# Side chains at an antibody interface with a DUF3718 protein

The target is a DUF3718 domain-containing protein from Paraglaciecola: MKKIIIGSIITAGILLTGSAQAKYIDKNTEANLVKICEAIKSNSRIRLNLAIEDSGITAKAVSKGLVCNGYDPVTFAIINKAQNTAKFMARKGNVDYEALLAKL

The starting binder is an antibody Fv: VH: QVQLVQSGAEVKKPGASVKVSCKGSGYTFDKDPIHWVRQAPGQRLEWIGEIIPNVGLTKYNQKFKGRVTLTVDISASTAYMELSSLRSEDTAVYYCARGKFINSLGVYLDIWGQGTLVTVSS VL: DVVMTQSPLSLPVTPGEPASISCRSSQSLGVFVVGNSLNWYLQKPGQSPQLLIYGASNRASGVPDRFSGSGSGTDFTLKISRVEAEDVGVYYCMQMVQVPRTFGQGTKVEIK

Predicted starting complex, target first:
């Protein structure tokens, strides 16, 4: 029996990279991801770094795979006017932040 | 009462452009995304793109990139979708819809405009 | 693009009986996704779509409790416990996890 919650992420070290099988996110993992999304929204790099560390997920995996309400971390930060966390996540994911801003 | 009210039906010739408006009322028109979706006769719903009013950030379906432009006028609480180089297959009803999100519950389109029929006559 | 596949495409039902609609995504809708953005919409004849279910299983405001959603990963289901006349129309599933956002083909529910 499988509990299915949640989509695939293209990252190094993905926990659930099986044959097209999406696995559910257990309660603890989902709570950790919610904390990361909220830390991104808060614009606090310190809070974001701690939330990522507490999650056991690498910052690179978060930057490449996390989806917050249908948006990647950098876009989610920009929507929430969180410049500090936007730059943090862009650096971790090798996203050209200035090029992204130029599109705004 | 939260509403999205769209501009009226349009008839266009191939090669022309159309600009559909979507006026929001009953809520603060700034943070919630506005999505555009179309439906050709007898066909499924098709997502065109979205714009976040207060930051101007857009995401487009690549199928329409180059022909569609999404804009917003916050002071008028109005979003616009302009589609250029019209073809007969662009004949469809065009909808705007308000996106909402709640952390851990995702994003969804809770309020839809009434639709705008755009007919491209050959 | 994530392809959303609905089954059945046409669903005639007798009033008072249950109905079940399946939606399958071509890719899993998420590990590392906060907010499962699999949503269900009803488009009644001549009307705009209206939200029924968001986040796979949450009823929108004003939606009767005879509607329920379930599923995760790639497989999702909408159930109507007792179909009523006002439930006729086309039901769409939609994913909003990836760009472009995509809809299923629609399932036309009819009485009889």
């Amino acid at each position: 029996m499988k509990k299915i919650i949640i989509g695939s992420i293209i990252t190094a070290g993905i926990l659930l990279t099986g044959s097209a099988q999406a696995k559910y996110i257990d309660k603890n993992t989902e709570a950790n991801l919610v904390k990361i999304c909220e830390a991104i929204k808060s614009n606090s790099r310190i809070r974001l770094n701690l939330a990522i560390e507490d999650s056991g997920i690498t910052a690179k995996a978060v930057s490449k795979g996390l989806v917050c309400n249908g948006y990647d971390p950098v876009t989610f930060a920009i929507i929430n006017k969180a410049q500090n966390t936007a730059k943090f996540m862009a650096r971790k994911g090798n996203v050209d932040y200035e090029a992204l801003l130029a599109k705004l | 009462q939260v509403q999205l009210v769209q501009s009226g039906a349009e008839v266009k010739k191939p090669g022309a452009s159309v600009k559909v408006s979507c006026k929001g009322s009953g809520y603060t028109f700034d943070k919630d995304p506005i999505h555009w979706v179309r439906q050709a006769p007898g066909q499924r719903l098709e997502w065109i793109g979205e714009i976040i009013p207060n930051v101007g950030l857009t995401k487009y379906n690549q199928k329409f990139k180059g022909r569609v432009t999404l804009t917003v006028d916050i002071s008028a609480s109005t979003a616009y979708m302009e589609l250029s180089s019209l073809r007969s297959e662009d004949t469809a009803v065009y909808y705007c819809a308000r996106g909402k999100f709640i952390n851990s519950l995702g994003v969804y389109l809770d309020i839809w405009g009434q639709g705008t029929l755009v007919t491209v006559s050959s | 693009d994530v392809v959303m596949t609905q089954s059945p495409l046409s669903l005639p039902v007798t009033p008072g009986e249950p109905a079940s609609i399946s939606c399958r995504s071509s890719q899993s809708l998420g590990v590392f996704v906060v907010g499962n953005s699999l949503n269900w919409y009803l488009q009644k004849p001549g009307q705009s779509p209206q939200l029924l279910i968001y986040g796979a299983s949450n009823r929108a405001s004003g939606v009767p409790d005879r509607f329920s959603g379930s599923g995760s990963g790639t497989d999702f289901t909408l159930k109507i416990s007792r179909v009523e006349a006002e439930d006729v129309g086309v039901y769409y599933c939609m994913q909003m996890v990836q760009v472009p956002r995509t809809f299923g083909q629609g399932t036309k529910v009819e009485i009889k």

The site comprises the target's Leu66–Asp72 loop and nearby helices bearing Leu33, Val34, Thr75 and Ile79. Binder residues are marked VH or VL, and unmarked residues belong to the target. Numbering is sequential along each chain. All structures and outcomes here are computed predictions, not measurements.

Each step swaps residues in the parent sequence, meaning the best design so far.

## The rim of the site

Q: VH Pro33 grazes Tyr71. What does VH p.Pro33Asn do?

A: The swap is predicted to be tolerated, without gain, so the parent sequence stays. Asparagine hydrogen-bonds to Tyr71, but the pose shifts and VH Ile52 leaves that ring, perhaps cancelling the benefit.

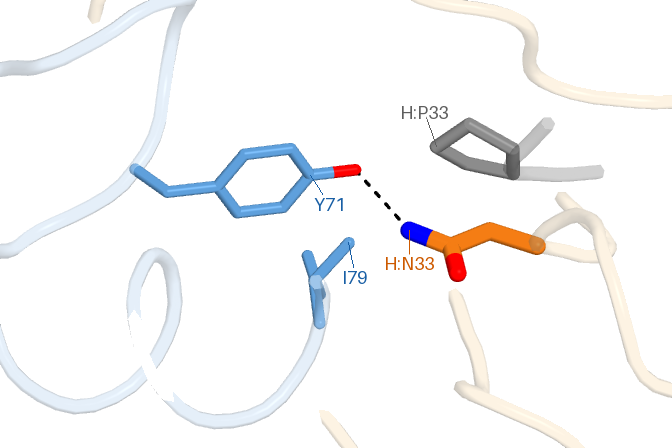
VH p.Pro33Asn near Tyr71 and Ile79, with the old side chain gray, the new one orange and target residues blue. The close-ups each come from a single predicted structure, whose polar contacts are dashed; the text counts only contacts that most of the models share.

Q: VH Asn103 brushes Val34, Glu38 and Asn69, while VL Ser28 hydrogen-bonds to the Ile6 backbone. What about VH p.Asn103Thr with VL p.Ser28Arg?

A: Predicted affinity holds about level, and neither swap is kept. Threonine rests against Glu38 and arginine finds no lasting partner, suggesting that the Ile6 bond is dispensable.

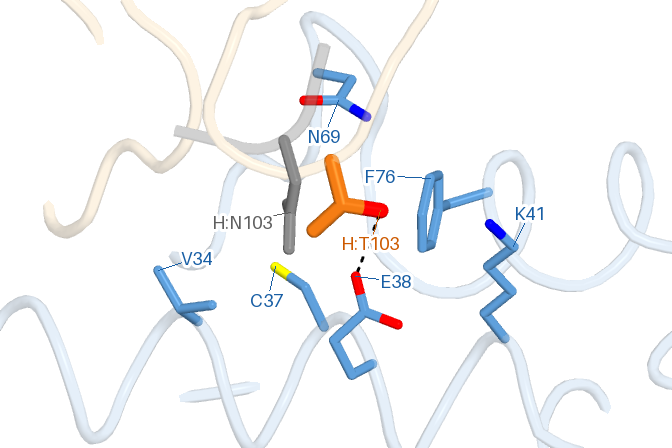
VH p.Asn103Thr beside Val34, Glu38 and Asn69.

## The central loop and its flanks

Q: VL Ser28 and VL Arg101 hydrogen-bond to the backbones of Ile6 and Gly70, respectively. How do VL p.Ser28Glu and VL p.Arg101Met fare together?

A: Predicted affinity falls sharply, and both are dropped. No reliable pose emerges. Since VL Ser28 seems replaceable, the likelier cause is that methionine cannot donate arginine's hydrogen bond.

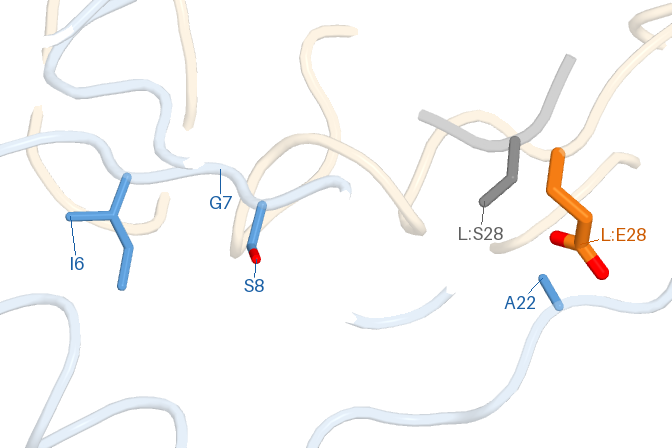
VL p.Ser28Glu near Ile6, Gly7 and Ser8.

Q: VH Glu50 hydrogen-bonds to Tyr71. What follows from VH p.Glu50Val?

A: This lone swap is predicted to be severely damaging and is rejected. The binder's placement becomes uncertain, plausibly because valine is shorter and offers no acceptor for the tyrosine hydroxyl.

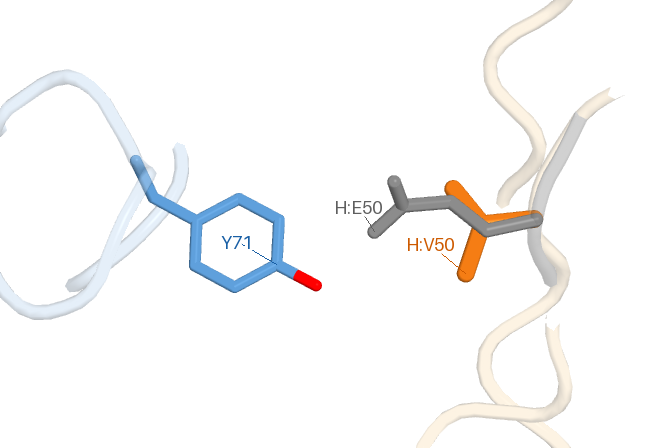
VH p.Glu50Val beside Tyr71, overlaid on the parent's pose.

Q: VH Leu57 lies against Thr75 and target Leu104, while VH Asn103 makes only glancing contacts. What if VH p.Leu57Thr accompanies VH p.Asn103Thr?

A: The variant is expected to be a weaker binder and is set aside. Its pose is unresolved. VH Thr103 appears tolerable in the earlier pairing, so suspicion falls on losing leucine's hydrophobic reach.

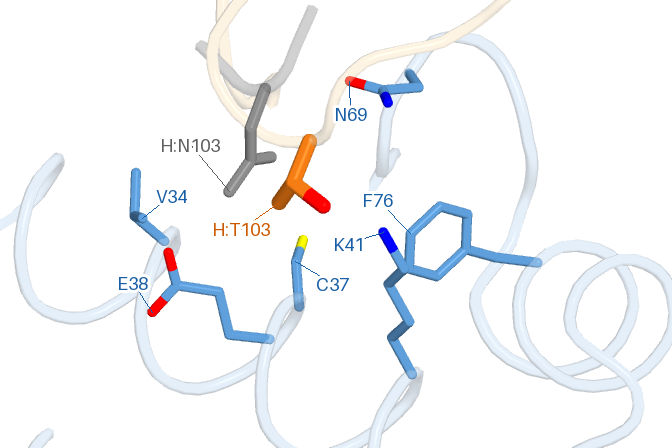
VH p.Asn103Thr near Glu38, Lys41 and Asn69.

Q: VH Val107 rests on Asn69, and VL Gly35 has no regular partner. What comes of VH p.Val107Phe plus VL p.Gly35Leu?

A: Predicted affinity falls steeply, leaving the parent sequence in place. No dependable pose shows why, although either bulky side chain could crowd the interface.

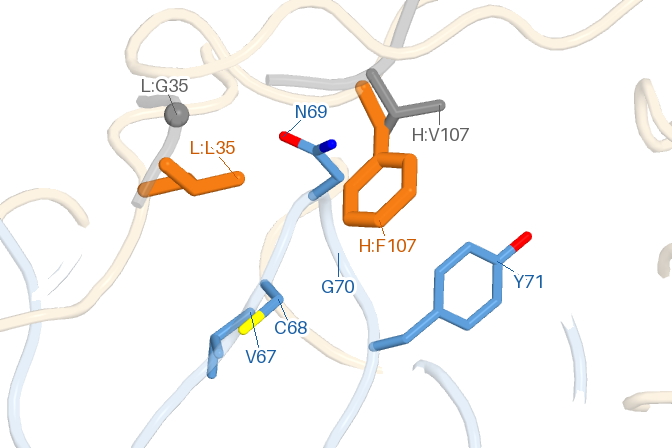
VH p.Val107Phe and VL p.Gly35Leu along Val67–Tyr71, overlaid on the parent's pose.

Q: VL Gly30 skims Ile5 and Ile25, and VL Val33 sits against Val67. How does VL p.Gly30Ala with VL p.Val33Glu compare?

A: A much weaker binder is expected, so neither carries forward. The geometry is uncertain. A charge beside hydrophobic Val67 may be costly, or alanine may restrict the binder's loop.

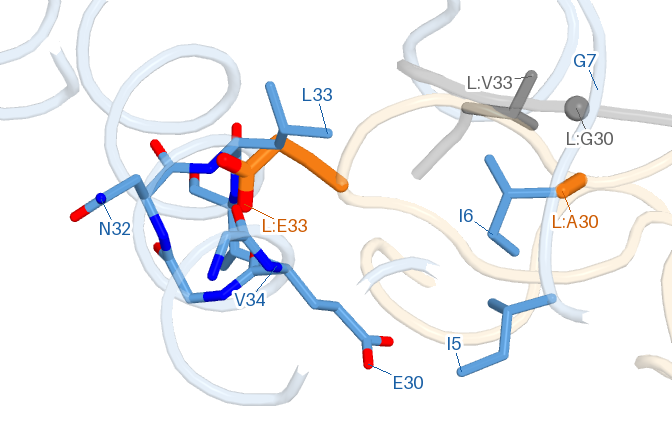
VL p.Gly30Ala and VL p.Val33Glu near Ile5, Glu30 and Leu33, overlaid on the parent's pose.

Q: VH Pro33 lightly touches Tyr71, as VL Met96 does Gly70. What happens with VH p.Pro33Val and VL p.Met96Leu?

A: Predicted affinity is essentially unchanged, and the parent sequence stands. Valine meets Ile79, while leucine still only grazes Gly70. The shifted pose trades contacts around CDR-H2, possibly evening things out.

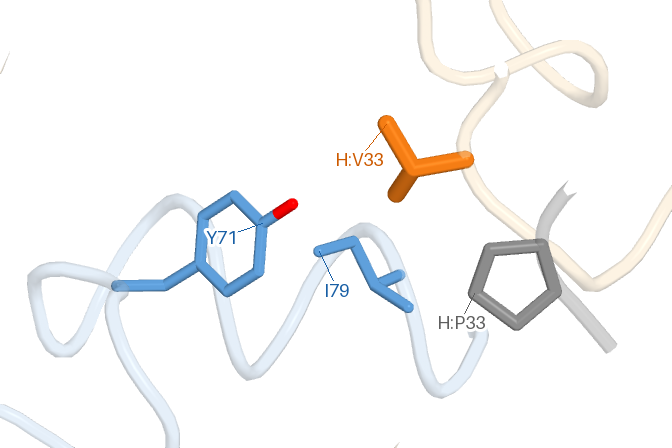
VH p.Pro33Val with Tyr71 and Ile79.

## CDR-H3 between loop and helix

Q: VH Val107 leans on Asn69. What does VH p.Val107Gln bring?

A: Predicted affinity rises, and this becomes the parent sequence. Glutamine hydrogen-bonds to Tyr71 and the Asn69 backbone. Its amide probably satisfies polar groups that valine can only cover. Elsewhere, VH Val55 reaches Ile79 and VL Val31 reaches Ile10.

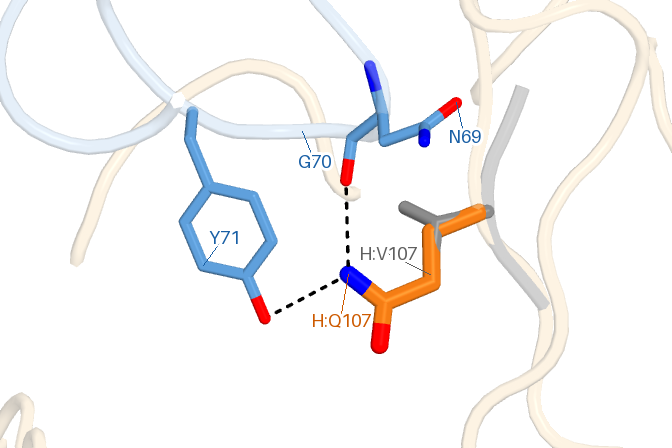
VH p.Val107Gln beside Asn69, Gly70 and Tyr71, with the old binder overlaid on the new pose.

Q: VH Ser104 hydrogen-bonds to Glu38 and, through its backbone, to Asn69; VL Ser28 now just brushes Ile10. What of VH p.Ser104Met with VL p.Ser28Glu?

A: The pair is predicted to be advantageous, and both join the parent sequence. Methionine keeps the backbone bond and nestles among Val34, Cys37, Glu38, Lys41 and Phe76, while glutamate has no stable contact. Covering that helical surface may help, but neither swap is tested alone.

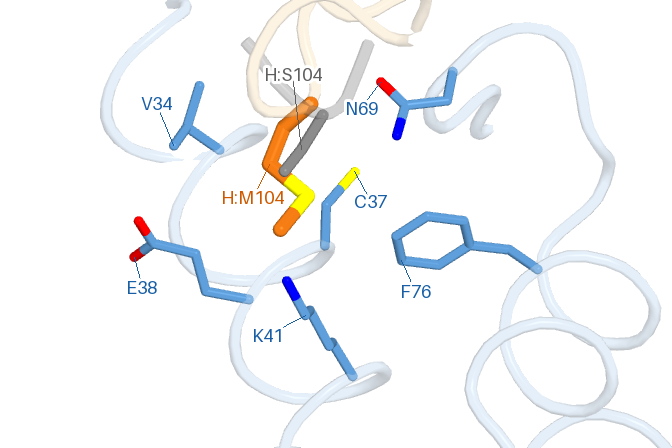
VH p.Ser104Met among Val34, Cys37, Glu38, Lys41 and Phe76.

Q: VH Met104 occupies that patch, and VH Asn103 scarcely meets Asn69. Where do VH p.Asn103Tyr and VH p.Met104Asn lead?

A: Predicted affinity falls a long way, and both are discarded. Tyrosine hydrogen-bonds to Glu38 and the new asparagine's backbone bonds to Asn69, but methionine's packing disappears. Asparagine may suit the patch poorly, or tyrosine may be awkwardly large.

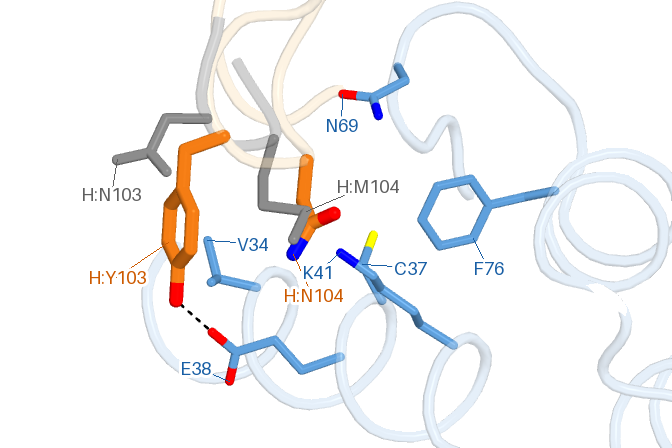
VH p.Asn103Tyr and VH p.Met104Asn near Glu38 and Asn69, with the old binder overlaid on the new pose.

Q: VH Gln107 bonds to Asn69 and Tyr71, whereas VL Val31 now lacks a consistent contact. What results from VH p.Gln107Val plus VL p.Val31Phe?

A: This is expected to be a weaker binder, so the parent sequence remains. Phenylalanine lies against Ile10 and Ile25, and valine returns to Asn69. The added packing apparently cannot replace glutamine's hydrogen bonds.

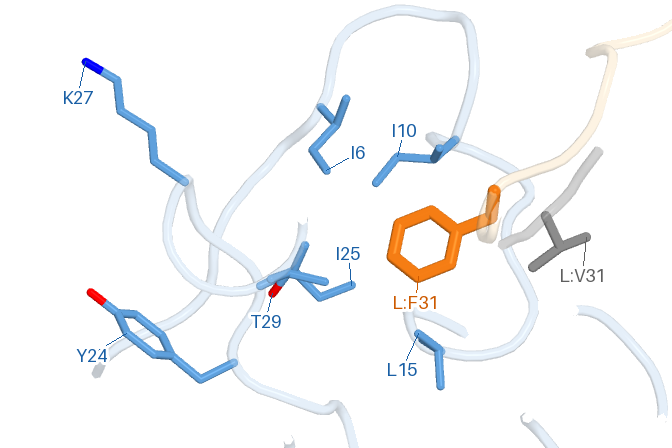
VL p.Val31Phe near Ile10 and Ile25.

## Val67, Gly70 and the neighbouring helices

Q: VL Val33 contacts Val67, and VL Arg101 bonds to the Gly70 backbone. What do VL p.Val33Ala and VL p.Arg101Lys change?

A: Together they are predicted to be damaging and are not retained. Alanine hardly reaches Val67, while lysine preserves the Gly70 bond in a shifted pose. Lysine may be an imperfect substitute for arginine's broad, flat tip, but the contacts leave the cause open.

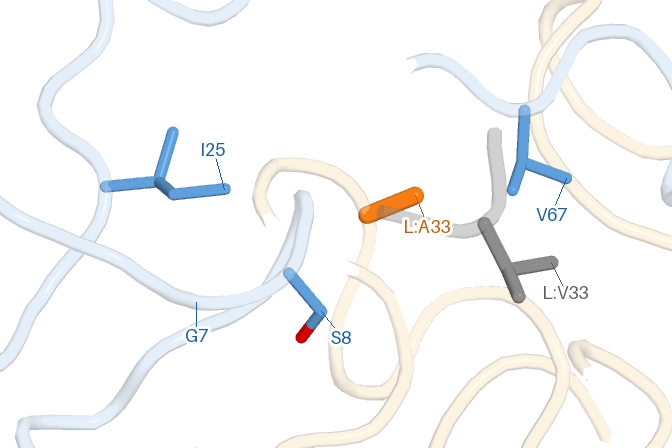
VL p.Val33Ala near Ile25 and Val67.

Q: VH Ile52 presses on Ile79, and VL Val33 on Val67. How about VH p.Ile52Leu with VL p.Val33Ile?

A: Predicted affinity falls, and the parent sequence is kept. Both contacts survive a shift in pose, and leucine even adds Tyr71, so the contacts do not explain the loss.

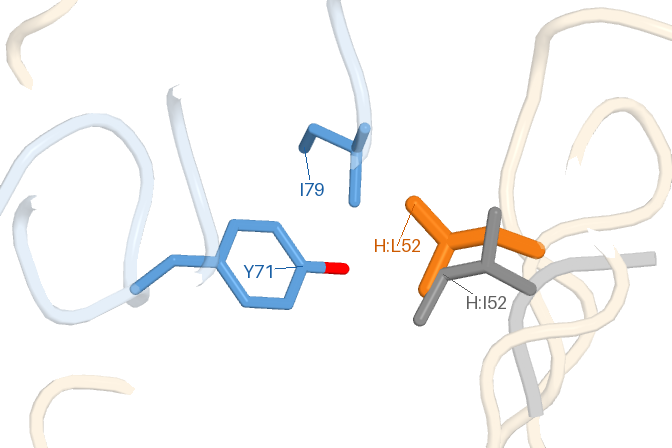
VH p.Ile52Leu beside Tyr71 and Ile79.

Q: VH Met104 covers the patch around Cys37 and Phe76, while VH Tyr108 has no steady partner. What follows VH p.Met104Ser with VH p.Tyr108Leu?

A: The pair is predicted to be tolerated, with no advantage, and is not adopted. Serine hydrogen-bonds to Glu38 and holds Asn69 through its backbone; leucine stays unengaged. Polar bonding may therefore substitute for methionine's packing, a caution against crediting methionine alone for the earlier gain.

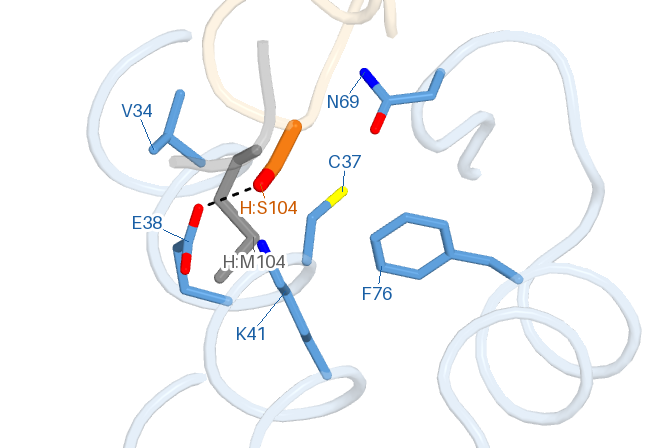
VH p.Met104Ser near Glu38, Asn69 and Phe76.

Q: VL Val33 still rests on Val67, and VL Ser37 makes no lasting contact. What happens under VL p.Val33Ser and VL p.Ser37Asn?

A: A stronger binder is expected, and both enter the parent sequence. Serine grazes Leu33, asparagine brushes Val67 and Gly70, and VH Leu105 gains a backbone bond to Gly70. The benefit may be indirect, though that bond also appears in the rejected alanine–lysine variant and cannot be the whole explanation.

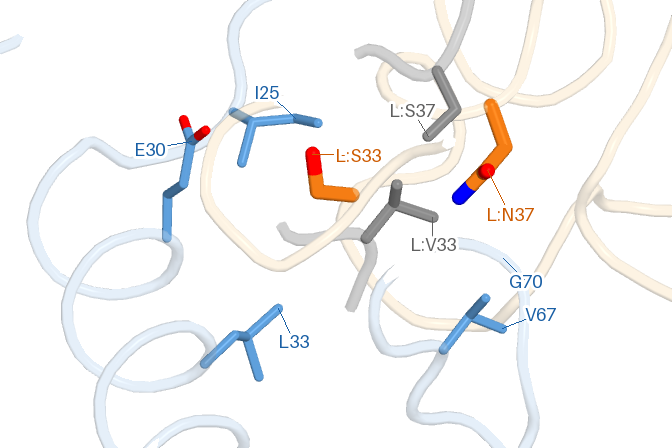
VL p.Val33Ser and VL p.Ser37Asn near Leu33, Val67 and Gly70.

Q: VH Leu105 fits against Glu30, Leu33 and Val34, with backbone bonds to Asn69 and Gly70; VL Ser33 skims Leu33. What about VH p.Leu105Phe with VL p.Ser33Gly?

A: Predicted affinity falls sharply, and neither is kept. Phenylalanine retains leucine's partners, glycine loses touch, and the pose moves. Aromatic bulk or a looser light-chain loop could be responsible.

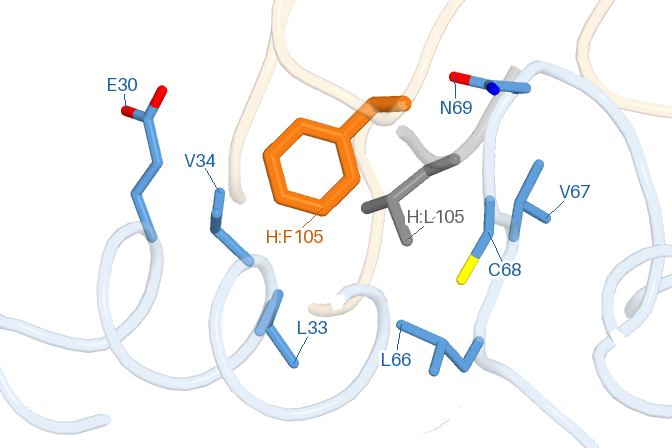
VH p.Leu105Phe against Glu30, Leu33 and Val34.

Q: VH Pro33 grazes Tyr71, and VL Asn36 brushes Glu30. How do VH p.Pro33Leu and VL p.Asn36Gly fare?

A: They are predicted to be highly damaging and are dropped. Leucine meets Tyr71 and glycine makes no stable contact. As the pose shifts, VH Ile52 loses Tyr71, VH Leu57 loses Thr75 and VH Leu105 loses Leu33. Either swap might cause this wider disturbance.

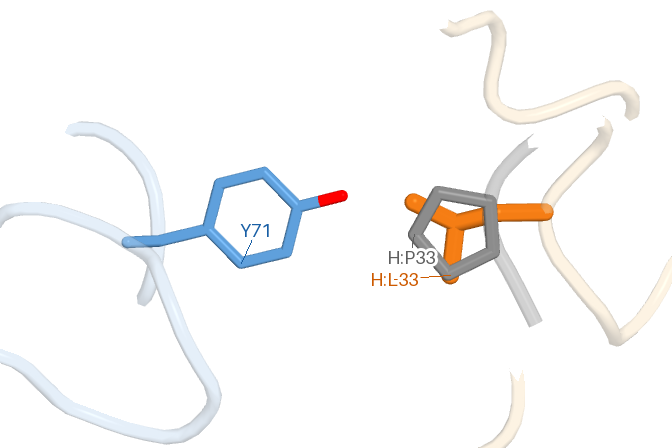
VH p.Pro33Leu beside Tyr71.

## The whole interface

The best design carries VH p.Ser104Met, VH p.Val107Gln, VL p.Ser28Glu, VL p.Val33Ser and VL p.Ser37Asn. It is expected to be a far stronger binder than the start, with a confidently modelled interface.

Its sequence is: VH: QVQLVQSGAEVKKPGASVKVSCKGSGYTFDKDPIHWVRQAPGQRLEWIGEIIPNVGLTKYNQKFKGRVTLTVDISASTAYMELSSLRSEDTAVYYCARGKFINMLGQYLDIWGQGTLVTVSS VL: DVVMTQSPLSLPVTPGEPASISCRSSQELGVFSVGNNLNWYLQKPGQSPQLLIYGASNRASGVPDRFSGSGSGTDFTLKISRVEAEDVGVYYCMQMVQVPRTFGQGTKVEIK

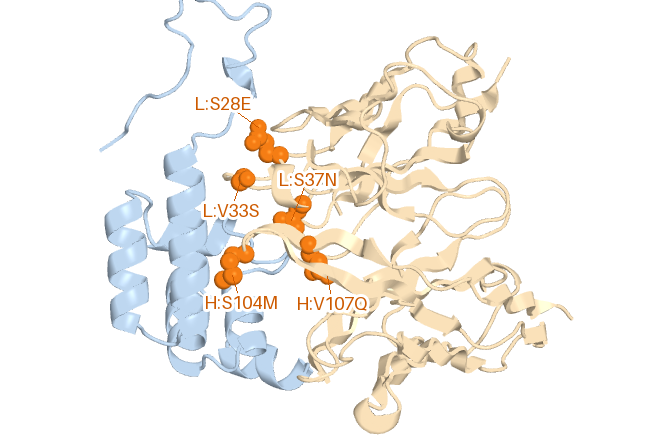
The final complex, with the target pale blue, the binder pale orange and side chains differing from the start as orange spheres.

The predictions favor polar partners for the target's Asn69–Tyr71 stretch. Single swaps support glutamine at VH 107 and glutamate at VH 50 over valine, while paired swaps suggest keeping VL Arg101 against Gly70.

Around that centre, they favor hydrophobic cover: VH Ile52 on Tyr71 and Ile79, VH Leu57 on Thr75, and VH Leu105 on Leu33 and Val34. VL Phe32, never varied, lies among Leu33, Ile57 and Leu66. VH 104 accommodates either methionine for packing or serine for hydrogen bonding, and VL Ser33 with VL Asn37 is favored as a pair.

The predictions chiefly discourage removing the central hydrogen bonds. Less certainly, because the swaps come in pairs, they disfavor aromatic bulk at VH 103, 105 and 107, a negative charge at VL 33, and adding or removing glycines in CDR-L1.